The target was 8-oxo-dGTP diphosphatase from Candidatus Roizmanbacteria, and the binder was a nanobody of 114 residues.

Target sequence: MYEQYLIVYCLAAFIIDSKNRILIVKKSSSEQIDAGMWVVPGGKVHQDEHVVDALKREVKEEVGLSVVSFQWIGEDVFKNSGKYFHGAHFMCKVKSSKKIVLENKLEDFRWITKNEVDGFQIPKGIKRDILNVFKNYRLQ

Starting nanobody: QVQLVESGGGLVQAGGSLRLSCAASGSIAGASFMGWYRQAPGKQRELVAAIMLANQIYYADSVKGRFTLSRDNAKNTVYLQMNSLKPEDTAVYYCNVYKRTNYWGQGTQVTVSS

Modelled complex:
Amino acid sequence: MYEQYLIVYCLAAFIIDSKNRILIVKKSSSEQIDAGMWVVPGGKVHQDEHVVDALKREVKEEVGLSVVSFQWIGEDVFKNSGKYFHGAHFMCKVKSSKKIVLENKLEDFRWITKNEVDGFQIPKGIKRDILNVFKNYRLQ
Amino acid sequence: QVQLVESGGGLVQAGGSLRLSCAASGSIAGASFMGWYRQAPGKQRELVAAIMLANQIYYADSVKGRFTLSRDNAKNTVYLQMNSLKPEDTAVYYCNVYKRTNYWGQGTQVTVSS
């Protein structure tokens, strides 16, 4: 019997609004990865799904927003529970930021400025790229 | 340490074609992202075409069927063949490669006259 590796392709959406704030969401304490932490919208790329379609789908599903532009800004590779995760990190703009509709697995959301980042428990790879967006994309 | 140099821009009549080239000073093999953005005056920069992780090729809806992205790893070059050009394609086109960090070209102007 052949043992098979699974590399999980996933994505994270760093959504910036017209006031240079980034959307963060709080994961339920019952989640398998980053439970109870603050993260950005994102999730797994499905089998036979393009990563850009997954980006648009996850943002719509998780926070009810529609992506209108995006830029590849980074990636993260990490191991969890015997699996490797490869995450594509996108900076995104949305059609409207006015109405957030959270998926049931998310407990809360915040639009945060650079100065507020350290007040939240955020995983290392996500925090790095939040700060990267503020550093390199804040002025427009 | 990768430098990107775009070429192939210019002025063309509607319905015409241009081929953009992006020559990299170092290897682009193994890059997680390589492609082209464009920005028209007064508009936000948008992704036009890219090869992404797992060799997933993306085209913006506005260019599907007209633009073709390709690469030559031996020459460390990314190409954008642009056919059936429209005035709405007028923009500065930027090459972008992500390999551990983002690298950007300086941009090349494409102008499509009606």

The site centered on the target strand running from S69 to E75, which included the aromatic residues F70 and W72. Around it lay Y9, H86 and F90 on other strands, E49 and H50 in a loop, and V51 and V52 in a helix. Residues are numbered sequentially along each chain, not by an antibody scheme.

All structures and binding effects described here were computed, not measured. Each variant was made from, and compared with, the best design so far, called the baseline.

## Variant 1: Y58→T and N102→R

In the starting nanobody, Y58 of CDR2 packed against the target's V52 and F70, while N102 of CDR3 hydrogen-bonded to the backbone of target W72. Following both mutations, the binder was predicted to bind far less tightly, and no reliable complex emerged. Threonine probably could not cover the same hydrophobic patch, and arginine may have been too long for the backbone bond, but neither was tested alone.

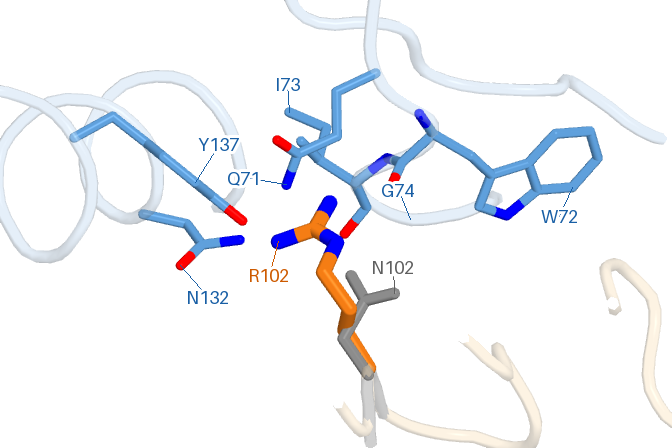
N102→R is laid onto the earlier pose near target Q71, W72 and I73, with the old side chain gray, the new one orange and target residues blue. In every panel, a dashed line is a polar contact in that particular model; the discussion ignores those that don't recur across predictions.

## Variant 2: A54→G and N102→Q

A54 in CDR2 only grazed target Y9, and N102 bonded to the W72 backbone. The predicted effect of the pair was stronger binding, and this variant became the baseline. Q102 kept the bond, while G54 made no lasting contact. Binder Q56 gained packing on target V51, but framework residues R45 and W104 lost their contacts with target Q71. These shifts did not clearly explain the gain.

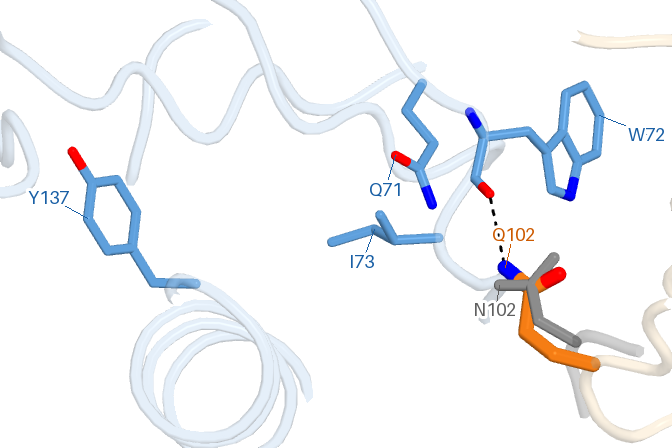
N102→Q is shown with target Q71, W72, I73 and Y137.

## Variant 3: S32→W and L53→R

S32 in CDR1 lay against target W72 and hydrogen-bonded to E75. L53 in CDR2 packed on target Y9 and H86, its backbone bonding to Y9. Predicted affinity after these mutations stood far below the baseline's, with no dependable pose. Tryptophan may have crowded a small space, or arginine may have brought charge into a ring-lined hollow.

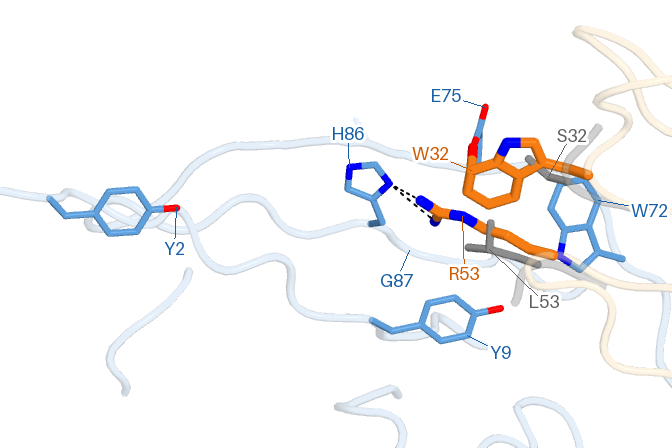
S32→W and L53→R are shown with target Y9, W72, E75 and H86.

## Variant 4: L53→F and Q56→N

L53 rested on Y9 and H86. Nearby in CDR2, Q56 packed on target H50 and V51 and hydrogen-bonded to the backbones of E49 and V51. For this binder, the combination was predicted to be about neutral, so the baseline stayed.

F53 reached further, adding target V51, W72 and A88, but lacked the backbone bond to Y9. The shorter N56 kept the bond to V51 and lost that to E49, and binder I57 lost its backbone bond to H50. Extra packing may have offset the missing hydrogen bonds.

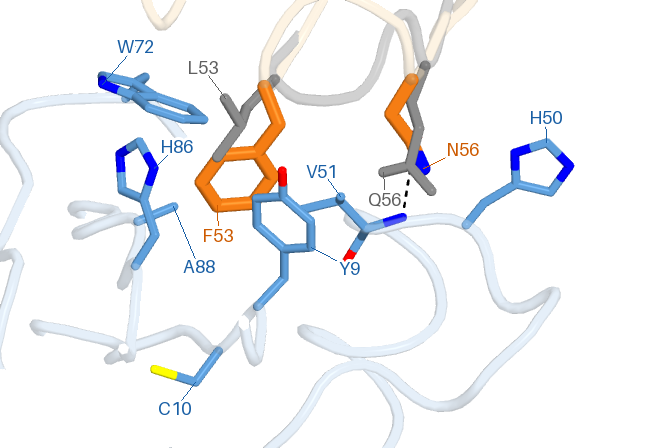
L53→F and Q56→N are shown with target Y9, H50, V51, W72, H86 and A88.

## Variant 5: L53→F

Here only the leucine against Y9 and H86 was replaced. Following this mutation, the nanobody was expected to bind more tightly, and it became the baseline. F53 retained leucine's contacts, including the backbone bond, and added W72, although Q56 stopped packing on V51. A flat ring probably fitted these aromatic neighbors better. The comparison also implied that Q56→N had canceled this benefit in variant 4.

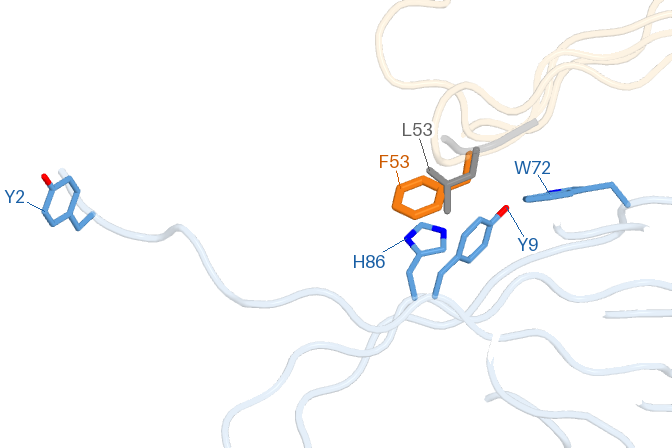
L53→F is shown with target Y2, Y9, W72 and H86.

## Variant 6: Q56→S

Q56 lay on H50 and bonded to the E49 and V51 backbones. The computed effect of serine was much weaker binding. S56 made neither bond and hardly reached H50, and F53 lost contact with W72. Length appeared to matter: glutamine spanned the gap to the target backbone, asparagine did so partly, and serine fell short.

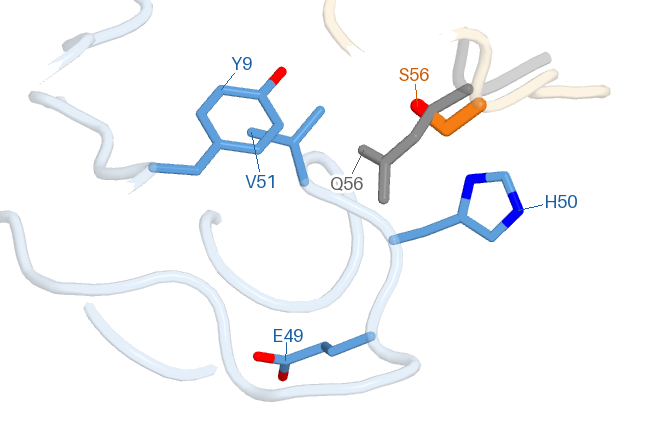
Q56→S is shown with target Y9, E49, H50 and V51.

## Variant 7: S32→Y, F53→T and Q102→E

These mutations replaced the serine bonded to E75, the ring among Y9, W72 and H86, and the amide bonded to the W72 backbone. Computed affinity fell far below the baseline's, and the complex could not be modeled with confidence. Any could have contributed: tyrosine added bulk, threonine removed aromatic packing, and glutamate could not donate a side-chain hydrogen bond.

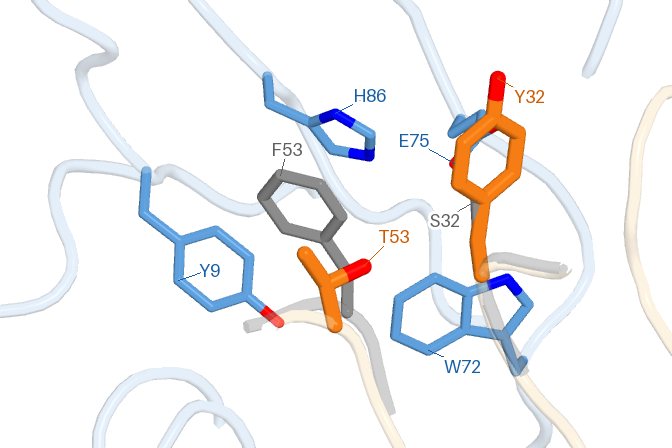
F53→T and S32→Y are laid onto the earlier pose beside target Y9, W72, E75 and H86.

## Variant 8: M52→F and Q56→S

M52 in CDR2 packed on target V51, V52 and W72, while Q56 held the E49 and V51 backbones. Together the mutations were predicted to hinder binding severely. F52 added contacts with target H50 and F90, but S56 again only brushed H50, and F53 lost its bond to Y9. Since Q56→S alone had caused a large predicted loss, this result said little about F52.

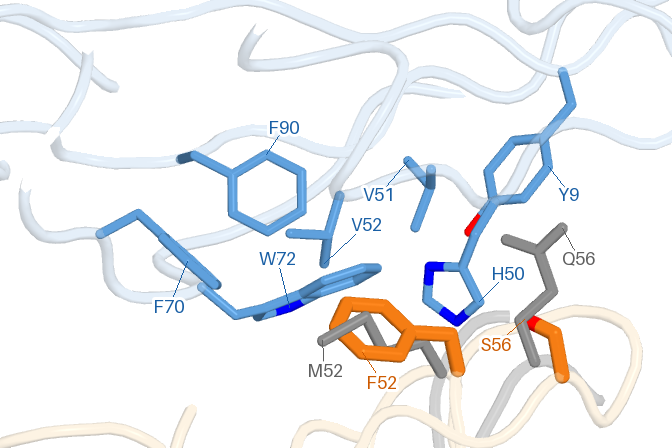
M52→F and Q56→S are shown with target H50, V51, V52, W72 and F90.

## Variant 9: S32→N and Y98→W

S32 contacted W72 and E75, and Y98 in CDR3 lay along the target strand from W72 to E75. With both replaced, the binder was predicted to bind much less tightly. N32 still bonded to E75, but W98 no longer touched it. In CDR2, M52 lost V51, F53 lost W72, and Q56 lost its bond to E49. One or both larger side chains may have nudged the nanobody out of position.

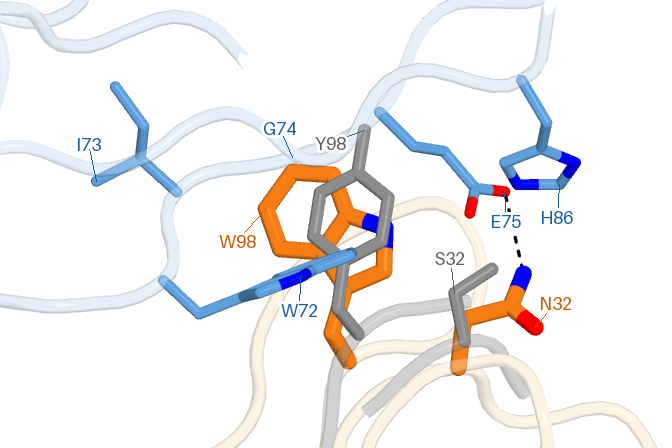
Y98→W and S32→N are shown with target W72, I73, G74, E75 and H86.

## Variant 10: F53→M, Y58→F and Y98→I

All three original residues were aromatic: F53 met Y9, W72 and H86, Y58 met V52 and F70, and Y98 covered W72 to E75. The expected effect was far weaker binding, and no convincing pose was found. Losing the rings at 53 and 98 was a plausible cause, although a role for the Y58 hydroxyl could not be excluded.

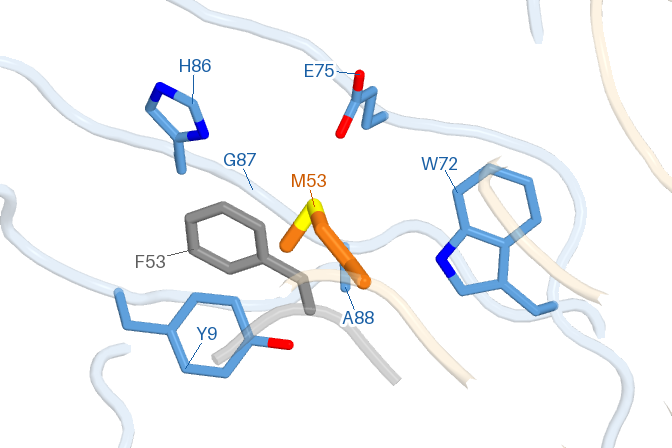
F53→M is shown with target Y9, W72, E75 and H86.

## Variant 11: Y98→F

This mutation removed only the hydroxyl from the ring covering W72 to E75. Predicted affinity stood about level with the baseline's, and the change was not kept. F98 touched the same residues, suggesting that the ring did the work and the hydroxyl was dispensable.

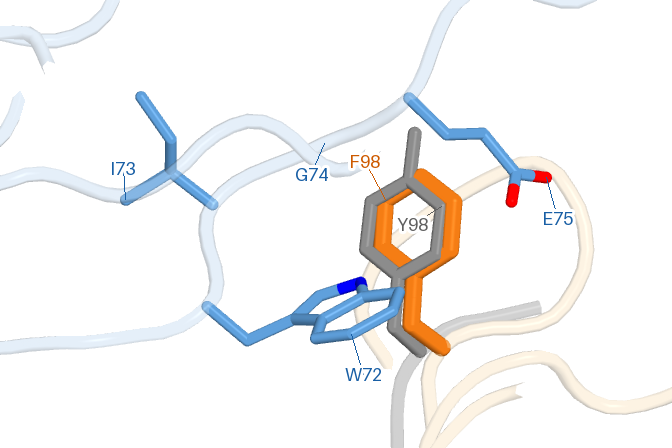
Y98→F is shown with target W72, I73, G74 and E75.

## Variant 12: S32→W and F33→M

Both CDR1 residues packed on target W72, and S32 also bonded to E75. The pair was predicted to hinder binding greatly, leaving no trustworthy pose. Crowding at 32 would have matched earlier variants, but losing the F33 ring could also have been responsible.

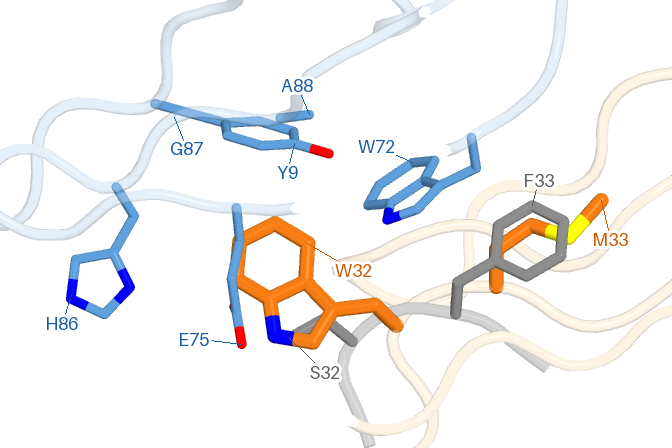
S32→W and F33→M are shown with target Y9, W72, E75 and H86.

## Variant 13: S32→R and Q102→N

S32 bonded to E75, and Q102 to the W72 backbone. Following these mutations, the nanobody was expected to bind far less tightly, and its placement was uncertain. Asparagine had made the backbone bond in the starting design, so arginine was the likelier cause. Although its charge complemented E75, it may not have fitted.

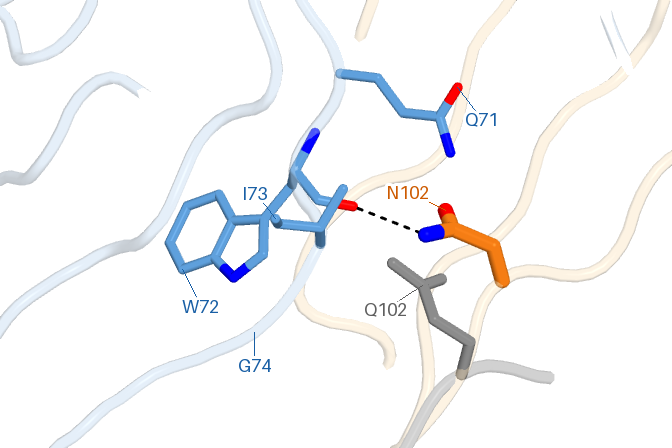
Q102→N is shown with target Q71, W72, I73 and G74.

## Variant 14: M52→F, Y98→F and Q102→V

M52 packed on V51, V52 and W72, Y98 covered W72 to E75, and Q102 bonded to the W72 backbone. The predicted effect of the three mutations was stronger binding, and all were carried into a new baseline.

F52 extended to H50 and F90, this time with Q56 intact, and F98 kept tyrosine's contacts. V102 traded the hydrogen bond for packing on target I73, while framework Y37 gained a bond to the target F70 backbone. Since Y98→F alone had appeared neutral, better hydrophobic packing at 52, 102 or both probably explained the gain.

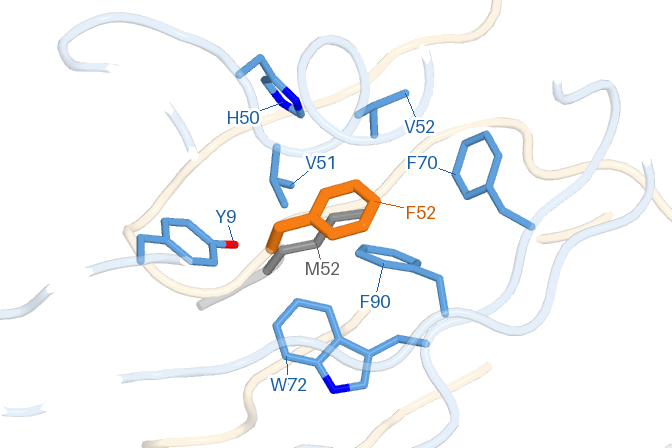
M52→F is shown with target H50, V51, V52, F70, W72 and F90.

## Variant 15: F98→L

F98 lay along W72, I73, G74 and E75. Predicted affinity with leucine stood far below the baseline's, and no reliable pose remained. Hydrophobicity alone seemed insufficient: a branched side chain probably could not lie against the strand as a flat ring did.

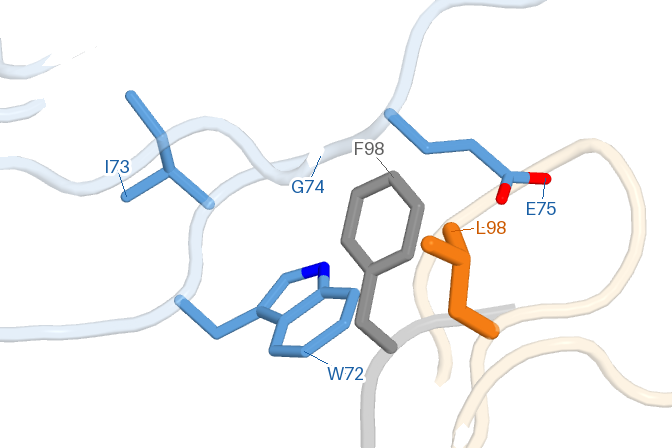
F98→L is shown with target W72, I73, G74 and E75.

## Variant 16: F53→G

By now F53 packed on target I7 as well as Y9, W72 and H86, and its backbone still bonded to Y9. Glycine was predicted to hinder binding severely, with no well-defined complex. Removing the side chain presumably emptied this hollow and may also have loosened CDR2.

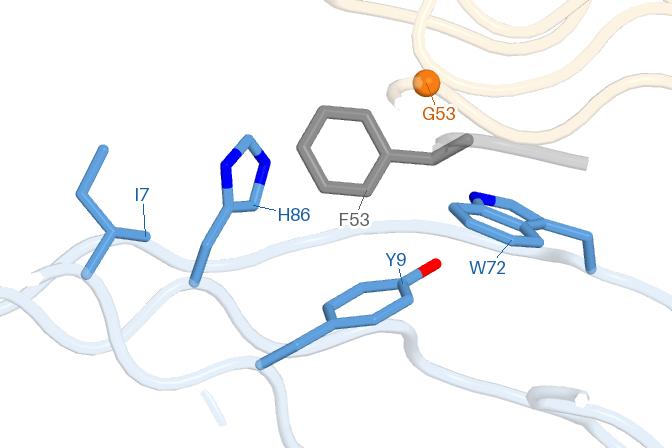
F53→G is shown with target I7, Y9, W72 and H86.

## What the predictions favored

The best design was variant 14, which carried M52→F, L53→F, A54→G, Y98→F and N102→V. It had a confidently modeled interface and was predicted to bind far more strongly than the starting nanobody.

Final nanobody: QVQLVESGGGLVQAGGSLRLSCAASGSIAGASFMGWYRQAPGKQRELVAAIFFGNQIYYADSVKGRFTLSRDNAKNTVYLQMNSLKPEDTAVYYCNVFKRTVYWGQGTQVTVSS

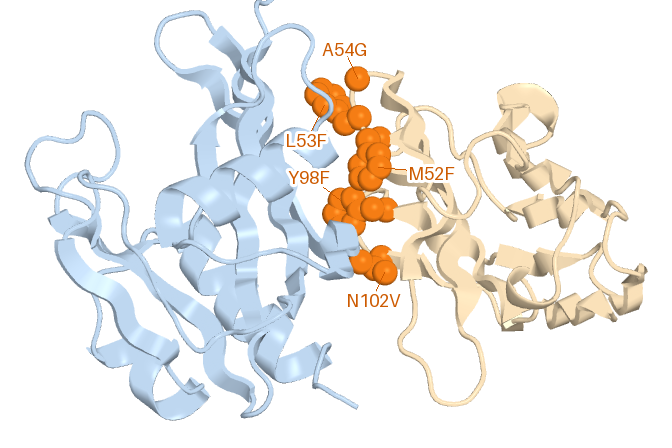
The final complex is shown with the target pale blue, the binder pale orange and the side chains that differ from the start as orange spheres.

The predictions favored a binder that surrounded target W72 with aromatic rings. The clearest preferences were phenylalanine at binder position 53, against Y9 and H86, and phenylalanine or tyrosine at 98, along the target strand. Position 56 called for glutamine, long enough to bond to the E49 and V51 backbones. Phenylalanine at 52 and valine at 102 suited the hydrophobic surface, though their benefits were never separated.

The predictions argued against shortening Q56, stripping the side chain from 53, or placing leucine at 98. They also favored keeping the small, polar S32 beside E75 and the rings of F33 and Y58, although that evidence was weaker because those residues were only ever changed alongside others.